Mutating a minibinder against ribonuclease P protein subunit p14

The binder covers a surface of ribonuclease P protein subunit p14 (isoform X2, from Scomber) made of exposed strands, a neighbouring helix and a hydrophobic patch near the C-terminus. All structures and outcomes here are computed predictions, and none has been measured in an assay.

Target sequence: MKSDNKKDEPAVFKRVVSKNASPYNYMKVSLVLEDESTRLTAIELKQFIITGLKSLYGEVGAALSFDLLKYDEDTLTAFLRVSSRGLVKLWSSLTLLGFYQNQACAFRVLQVSPFLLALTGNSRDLQLD

Starting binder, 92 residues: DEEYETYEGEYKGIKFRIPVPIEDEDDDEDVEGFIELRLPDNLVKVIAAAMSEAGSDEFTLYDLNLDEYIFSGSKEEVIDKMIEIVNQYLNQ

Computed backbone of the complex, before any changes:
């Protein structure tokens, strides 16, 4: 496939000034399942987490916004983004999820940071785990 | 109360932003920005992130697909590189 990377990028930037922009926290999590062959798509994982939020906090909790920014289906390892005010709700919901499709499971919260790149630098051996 | 200058842009439908502290800025905090892809079904994916450590005016750029740092330079050079990455992604 041919690519025409002609410089037609008129970068349009705007300067936005804000105080204490709405801060985020990032979580590196892995899902451990009893059946090690089970896999979830990104959509299935996000929906599963939403069920935990709904179960613990009702429909208000199901409206908590979070993003799945990176996900490895082979290791079931994900990077989640959530507002700092929602962090405890999301973390609590992950901790309480114990079953997926009638098999035992557990989320492991491996790291939490206000910076996404901190989740990638735990070890030089494997950039992302 | 800290003020932030956020450089926000959009290129071929992909949003990106880099927040930079304005006042007495330097040194006290790291600064991080992203290339975010807005996907169907309300999914978001970050394909690259840039960071400047406290006390530095140099940004480093990390490619989340390659899992490695791929570039370093000034804020403006990193923004240009991010636009290049977006364009390469859109042309695949």
């Amino acid at each position: 496939m041919k690519s025409d990377n002609k410089k037609d990028e008129p970068a349009v930037f705007k300067r936005v000034v804000s105080k204490n922009a709405s801060p985020y926290n990032y979580m590196k999590v892995s899902l451990v399942l009893e059946d090690e062959s089970t896999r979830l798509t990104a959509i299935e994982l996000k929906q599963f987490i939403i069920t935990g939020l709904k179960s613990l906090y009702g429909e208000v909790g199901a409206a908590l916004s979070f993003d799945l920014l990176k996900y490895d289906e082979d290791t079931l390892t994900a990077f989640l983004r959530v507002s700092s005010r929602g962090l405890v709700k999301l973390w609590s919901s992950l901790t309480l999820l114990g079953f997926y499709q009638n098999q035992a499971c557990a989320f492991r919260v491996l790291q939490v940071s206000p910076f996404l790149l901190a989740l990638t630098g735990n070890s030089r051996d494997l950039q992302l785990d | 109360d800290e003020e932030y200058e956020t450089y926000e842009g959009e290129y071929k439908g992909i949003k990106f932003r880099i927040p930079v502290p304005i006042e007495d800025e330097d040194d006290d905090e790291d600064v991080e920005g992203f290339i975010e892809l807005r996907l169907p079904d309300n999914l978001v994916k970050v394909i690259a992130a840039a960071m400047s450590e406290a006390g530095s005016d140099e940004f480093t750029l990390y490619d989340l697909n390659l899992d490695e740092y791929i570039f370093s330079g000034s804020k403006e050079e990193v923004i240009d590189k991010m636009i290049e990455i977006v364009n390469q992604y859109l042309n695949q």

The binder's first strand pairs with the target's Lys14 to Asn20, while its third and fourth strands lie against the target's Leu69, Phe115, Leu116 and Leu117. Each mutant is built on and compared with the incumbent, the best design so far.

1. Problem: Is the V44I, I83M mutant predicted to bind better or worse than the incumbent? Solution: Far worse, so it is dropped. In the incumbent, binder Val44 rests against target Asp67 and Leu69, and helix residue Ile83 against target Phe13. Both replacements stay hydrophobic but change size or shape. The mutant has no reliable pose, so neither can be singled out.

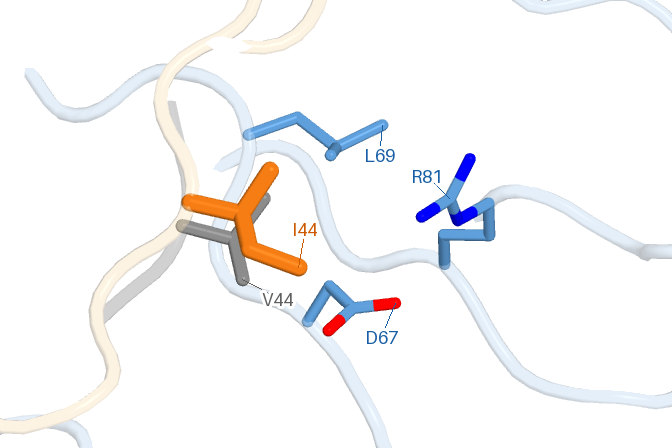
V44I beside target Asp67, Leu69 and Arg81, with the old side chain gray, the new one orange and target residues blue. Only one of the repeated predictions is pictured each time, with dashes for its possible hydrogen bonds; the text follows the consensus of the predictions, so the two can differ.

2. Problem: Is F16V with V46I a predicted upgrade? Solution: No, a downgrade. Binder Val16 still meets target Phe13. Ile46 keeps touching target Leu69 but loses valine's backbone hydrogen bond to it and the contact with target Leu116. Binder Glu32 gains packing on target Leu117, while binder Tyr62 leaves target Thr120. Extra bulk at 46 may pry the strands apart, though F16V could contribute.

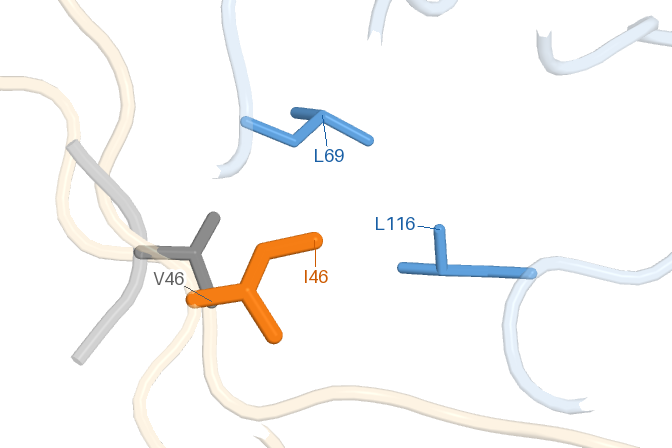
V46I with target Leu69 and Leu116.

3. Problem: Is the Y4W, D41M mutant predicted to be affinity-enhancing, affinity-reducing or neutral? Solution: Strongly affinity-reducing. Binder Tyr4 pairs through its backbone with target Ser18, and loop residue Asp41 only grazes target Ile43. Those contacts do not explain why the mutant finds no dependable pose.

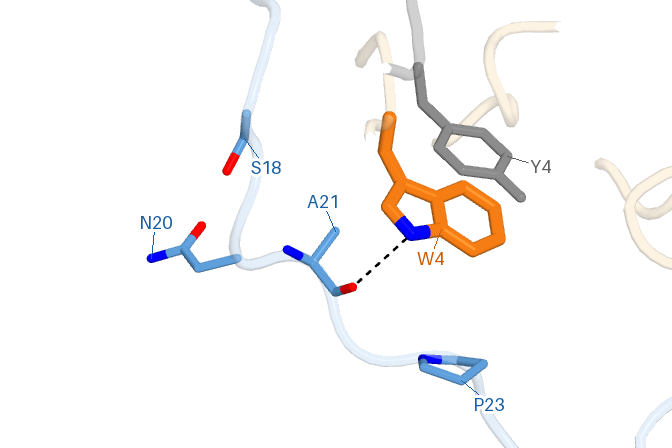
Y4W with target Ser18, Asn20, Ala21 and Pro23.

4. Problem: Classify the modelled effect of E32G, L43G, V46P and V78L: enhancing, neutral or detrimental? Solution: Severely detrimental, with no trustworthy pose. Binder Glu32 lies against target Phe115 and Leu116 and hydrogen-bonds to the backbone of Leu116 and Leu117, while binder Leu43 meets target Ile43. Glycine removes both side chains, and proline at 46 lacks the amide hydrogen used in strand pairing. Any of these could matter; binder Val78 has no stable target contact.

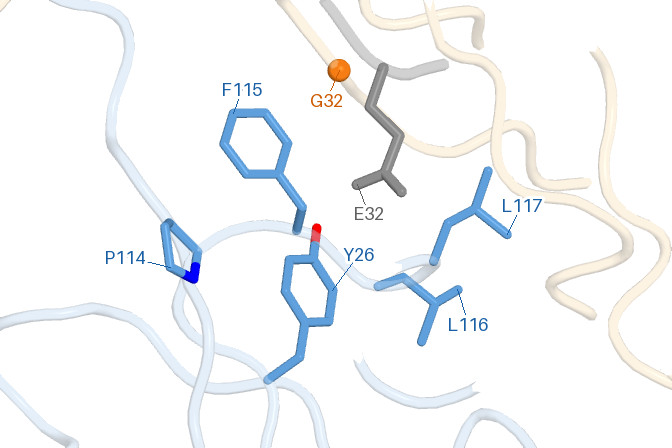
E32G laid onto the earlier pose, with target Tyr26 and Pro114 to Leu117.

5. Problem: Should the D1T, F34M, V44S, I79M mutant be expected to bind better or worse? Solution: Much worse, and its placement is uncertain. Binder Phe34 sits against target Tyr26 and Leu116, and methionine gives up its ring. Serine puts a polar group where binder Val44 meets target Leu69. These are likelier causes than binder positions 1 and 79, which make little or no contact.

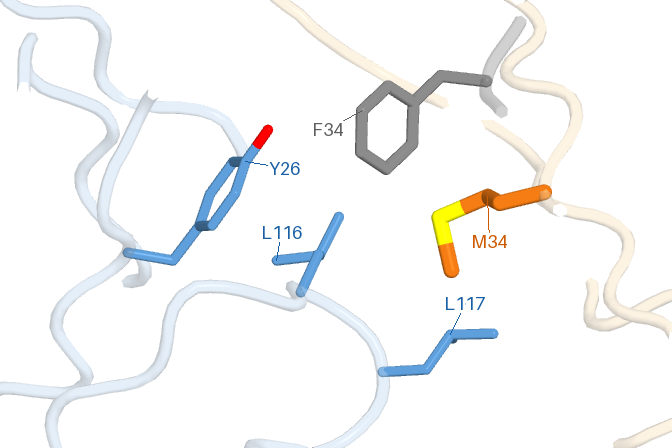
F34M laid onto the earlier pose, with target Tyr26, Leu116 and Leu117.

6. Problem: Is Y4F with V44N an upgrade in the prediction? Solution: No, a large downgrade, without a reliable pose. Phenylalanine removes only a hydroxyl from binder Tyr4, whose bond to target Ser18 uses the backbone. Polar asparagine beside target Leu69 seems more disruptive, but the two are not tested separately.

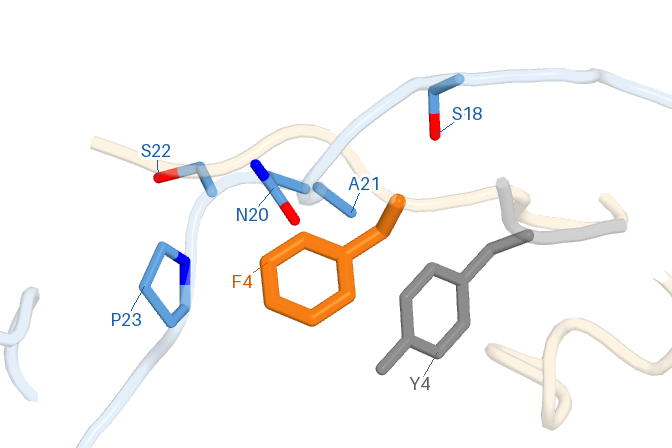
Y4F laid onto the earlier pose, with target Ser18 and Asn20 to Pro23.

7. Problem: Classify the V46L, T60V, Y62F, N91S mutant by its predicted affinity. Solution: Affinity-reducing. Like isoleucine, binder Leu46 touches target Leu69 but loses the backbone bond and target Leu116, again suggesting a site sized for valine. Binder Phe62 trades target Leu117 and Thr120 for Asn122, which may also cost something. Binder positions 60 and 91 make no lasting contact.

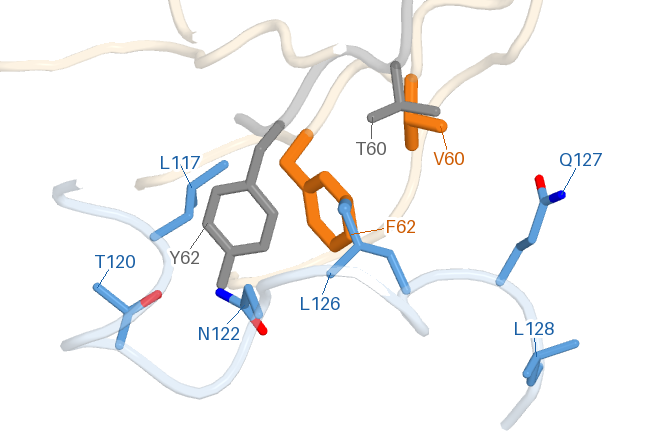
Y62F and T60V with target Leu117, Thr120, Asn122 and Leu126 to Leu128.

8. Problem: Is the computed effect of E8L enhancing, neutral or detrimental? Solution: Neutral, and the starting design remains the incumbent. Binder Leu8 keeps glutamate's backbone hydrogen bond to target Lys14. That bond needs no particular side chain, which probably explains the tolerance.

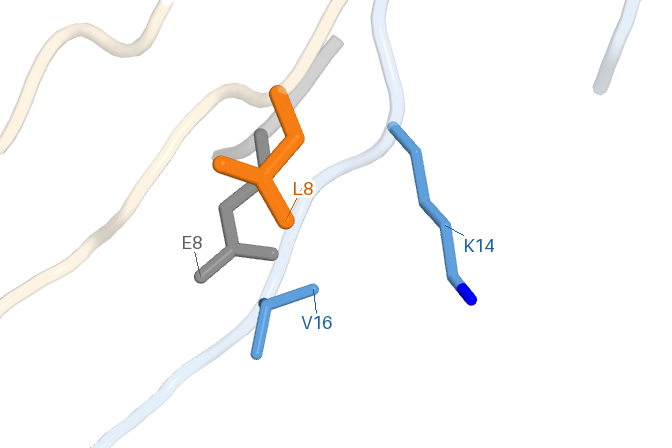
E8L with target Lys14 and Val16.

9. Problem: Does the model have the F34W, F59W mutant binding better or worse? Solution: Far better, and it becomes the incumbent. Binder Trp34 packs against target Tyr24, whereas phenylalanine met Tyr26 and Leu116. The backbone bond from binder Asn42 to target Lys46 disappears. The broader ring may suit this aromatic patch, but Trp59, despite having no stable target contact, could help through the binder's fold.

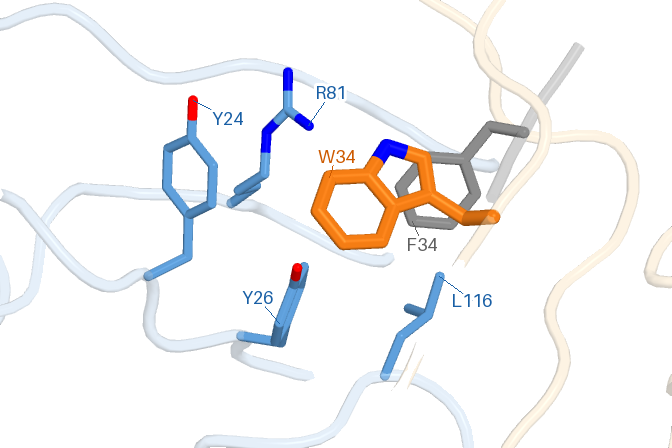
F34W with target Tyr24, Tyr26, Arg81 and Leu116.

10. Problem: Is N91M a predicted upgrade? Solution: No, more of a sidegrade, and it is not kept. Asn91, at the end of the binder's helix, has no lasting target contact. Methionine merely brushes target Asp8 and Glu9, acidic residues that offer a hydrophobic side chain little.

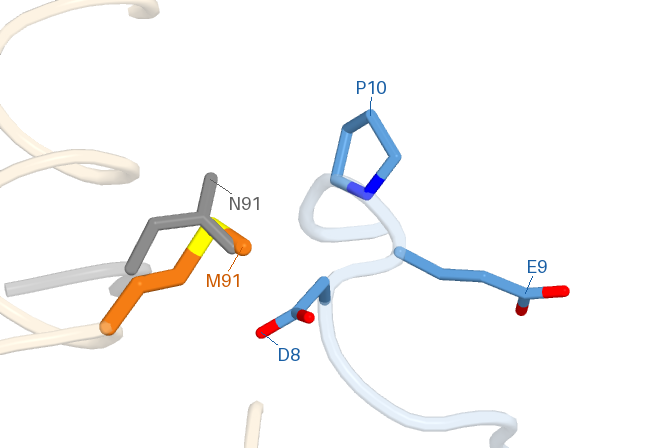
N91M with target Asp8, Glu9 and Pro10.

11. Problem: Is the V44A mutant modelled as affinity-enhancing, affinity-reducing or neutral? Solution: Affinity-reducing. Binder Val44 packs against target Asp67 and Leu69, whereas alanine only skims Leu68 and Leu69. This lone mutation shows that the position matters. Since the isoleucine, serine and asparagine mutants also fare badly, valine's particular size and shape appear to suit it.

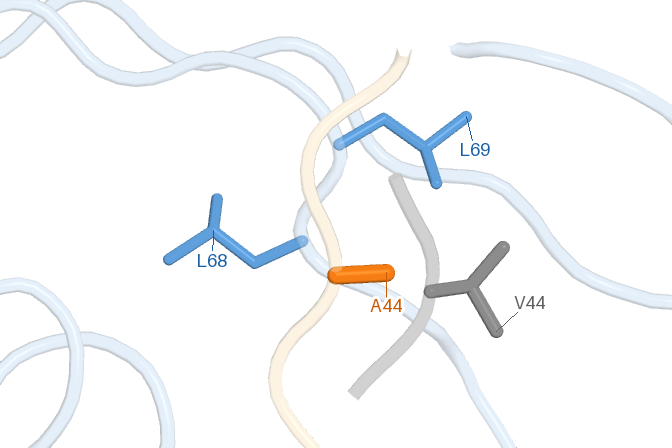
V44A with target Leu68 and Leu69, the old binder laid onto the new pose.

12. Problem: Classify the predicted effect of L43M on affinity. Solution: Enhancing, and it joins the incumbent. Binder Leu43 touches only target Ile43, while methionine also reaches target Ala42, Lys46 and Leu68. Its longer, flexible chain probably fills the space between the target's helix and strand more fully.

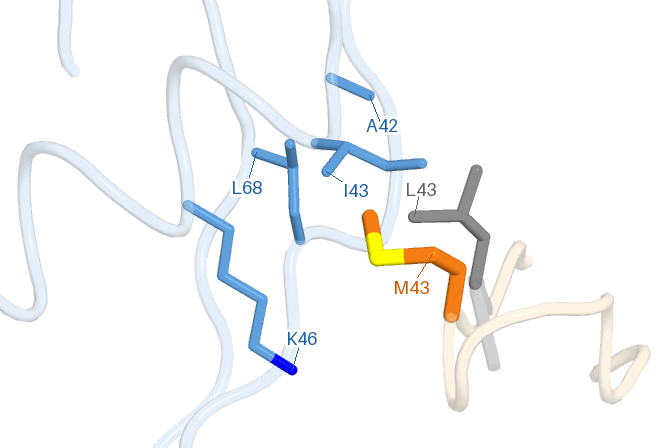
L43M with target Ala42, Ile43, Lys46 and Leu68.

13. Problem: Is the D1N, E36H, L64I, I83A mutant expected to bind better or worse? Solution: Far worse, with no dependable pose. Histidine cannot reproduce binder Glu36's salt bridge to target Arg81. Isoleucine reshapes binder position 64, where leucine lies against target Lys70 and Phe79, and alanine shortens binder position 83 beside target Phe13. Binder Asp1 only grazes target Asn20. The blame cannot be divided.

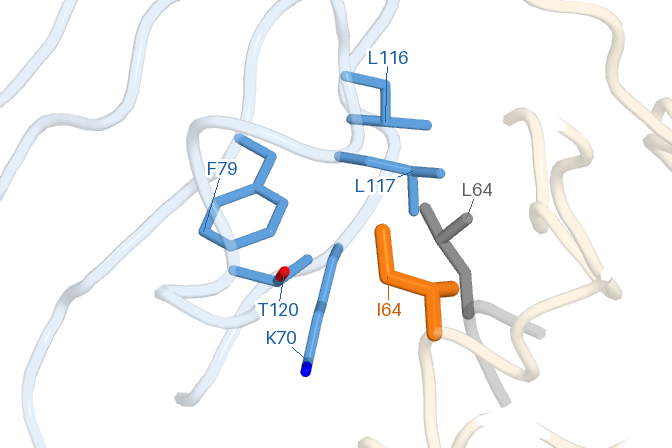
L64I with target Lys70, Phe79, Leu116, Leu117 and Thr120.

14. Problem: Is T6V an upgrade, as modelled? Solution: No, a downgrade. Binder Val6 keeps its backbone bond to target Val16, but its neighbours shift. Binder Glu2 loses its backbone bond to target Asn20, and binder Glu5 and Ile22 stop packing on target Arg15 and Val17. Binder Glu3, Tyr4 and Tyr11 gain contacts with target Val17, Ala21 and Val12, respectively. Threonine's hydroxyl may help hold the strand in position.

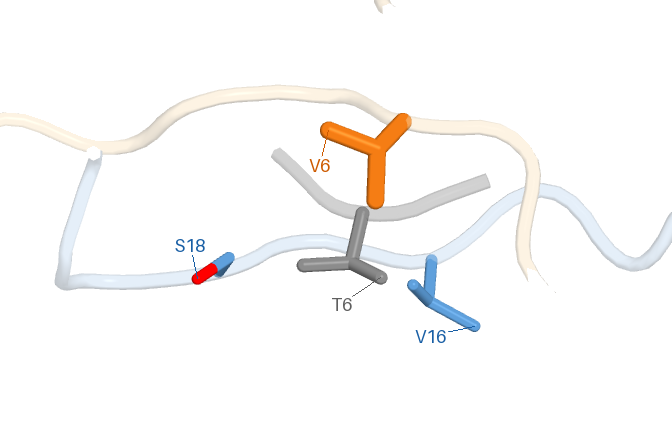
T6V with target Val16 and Ser18.

15. Problem: Classify the Y7W, E32P, D41E, L64F mutant by its computed affinity. Solution: Strongly affinity-reducing. Binder Trp7 adds target Lys14 and Arg15 to its Phe13 contact, and binder Phe64 adds target Leu116 and Thr120 but loses the backbone bond to Lys70. Binder Glu41 still only grazes target Ile43. Binder Pro32 keeps target Phe115 but loses the Leu116 packing and both hydrogen bonds. The lost bonds plausibly outweigh the added packing.

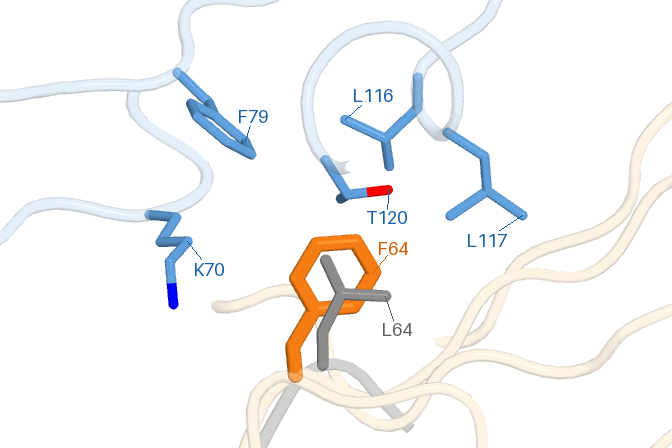
L64F with target Lys70, Phe79, Leu116, Leu117 and Thr120, the old binder laid onto the new pose.

16. Problem: Is the predicted effect of E23P, D41N, K45I and I83K enhancing, neutral or detrimental? Solution: Enhancing, and all four are kept. Binder Lys83 still packs on target Phe13, presumably through its hydrocarbon stem. Binder Ile45 brushes target Leu68 as well as Leu69, binder Asn41 still grazes target Ile43, and binder position 23 stays uninvolved. Binder Ile22 and Val44 lose packing on target Val17 and Leu69, respectively. The contacts do not explain the gain.

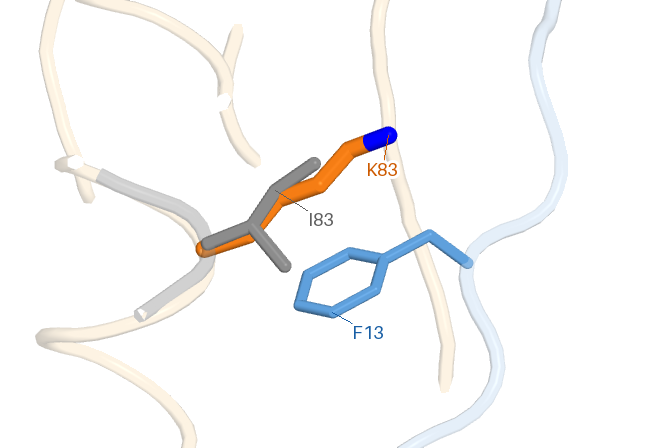
I83K with target Phe13.

This last mutant is the overall best, with a confidently modelled interface and far better predicted binding than the start. It carries E23P, F34W, D41N, L43M, K45I, F59W and I83K.

Final binder: DEEYETYEGEYKGIKFRIPVPIPDEDDDEDVEGWIELRLPNNMVIVIAAAMSEAGSDEWTLYDLNLDEYIFSGSKEEVIDKMKEIVNQYLNQ

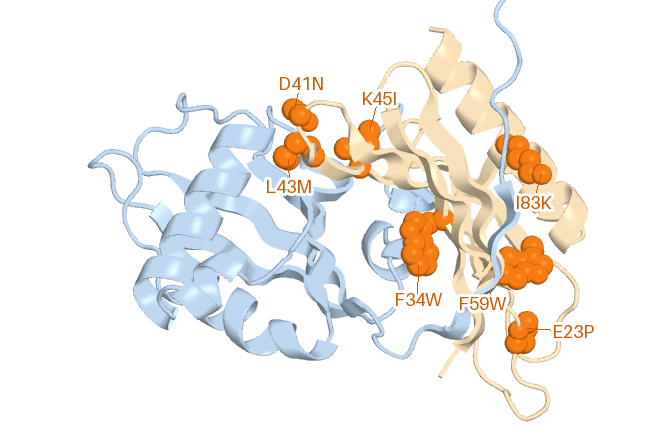
The final complex, with the target pale blue, the binder pale orange and side chains changed from the start as orange spheres.

The predictions favor a binder that preserves backbone pairing, from positions 2, 4, 6 and 8 to the target's Lys14 to Asn20 strand and from position 46 to target Leu69. On the binder, they favor threonine at 6, valine at 44 and 46, and flexible methionine at 43. Tryptophan at 34 beside target Tyr24 is also favored, though tested only with Trp59.

Binder Glu32 caps the backbone of target Leu116 and Leu117, while binder Glu36 and Asp67 pair with target Arg81 and Lys70. Binder Tyr62 covers target Leu117 and Thr120, Leu64 covers target Lys70 and Phe79, and Phe16 and Lys83 flank target Phe13. The predictions discourage shrinking binder position 44 or removing the hydroxyl at 6. Less certainly, since these mutations come in groups, they discourage polar residues at 44, larger ones at 46, and glycine or proline in the contacting strands.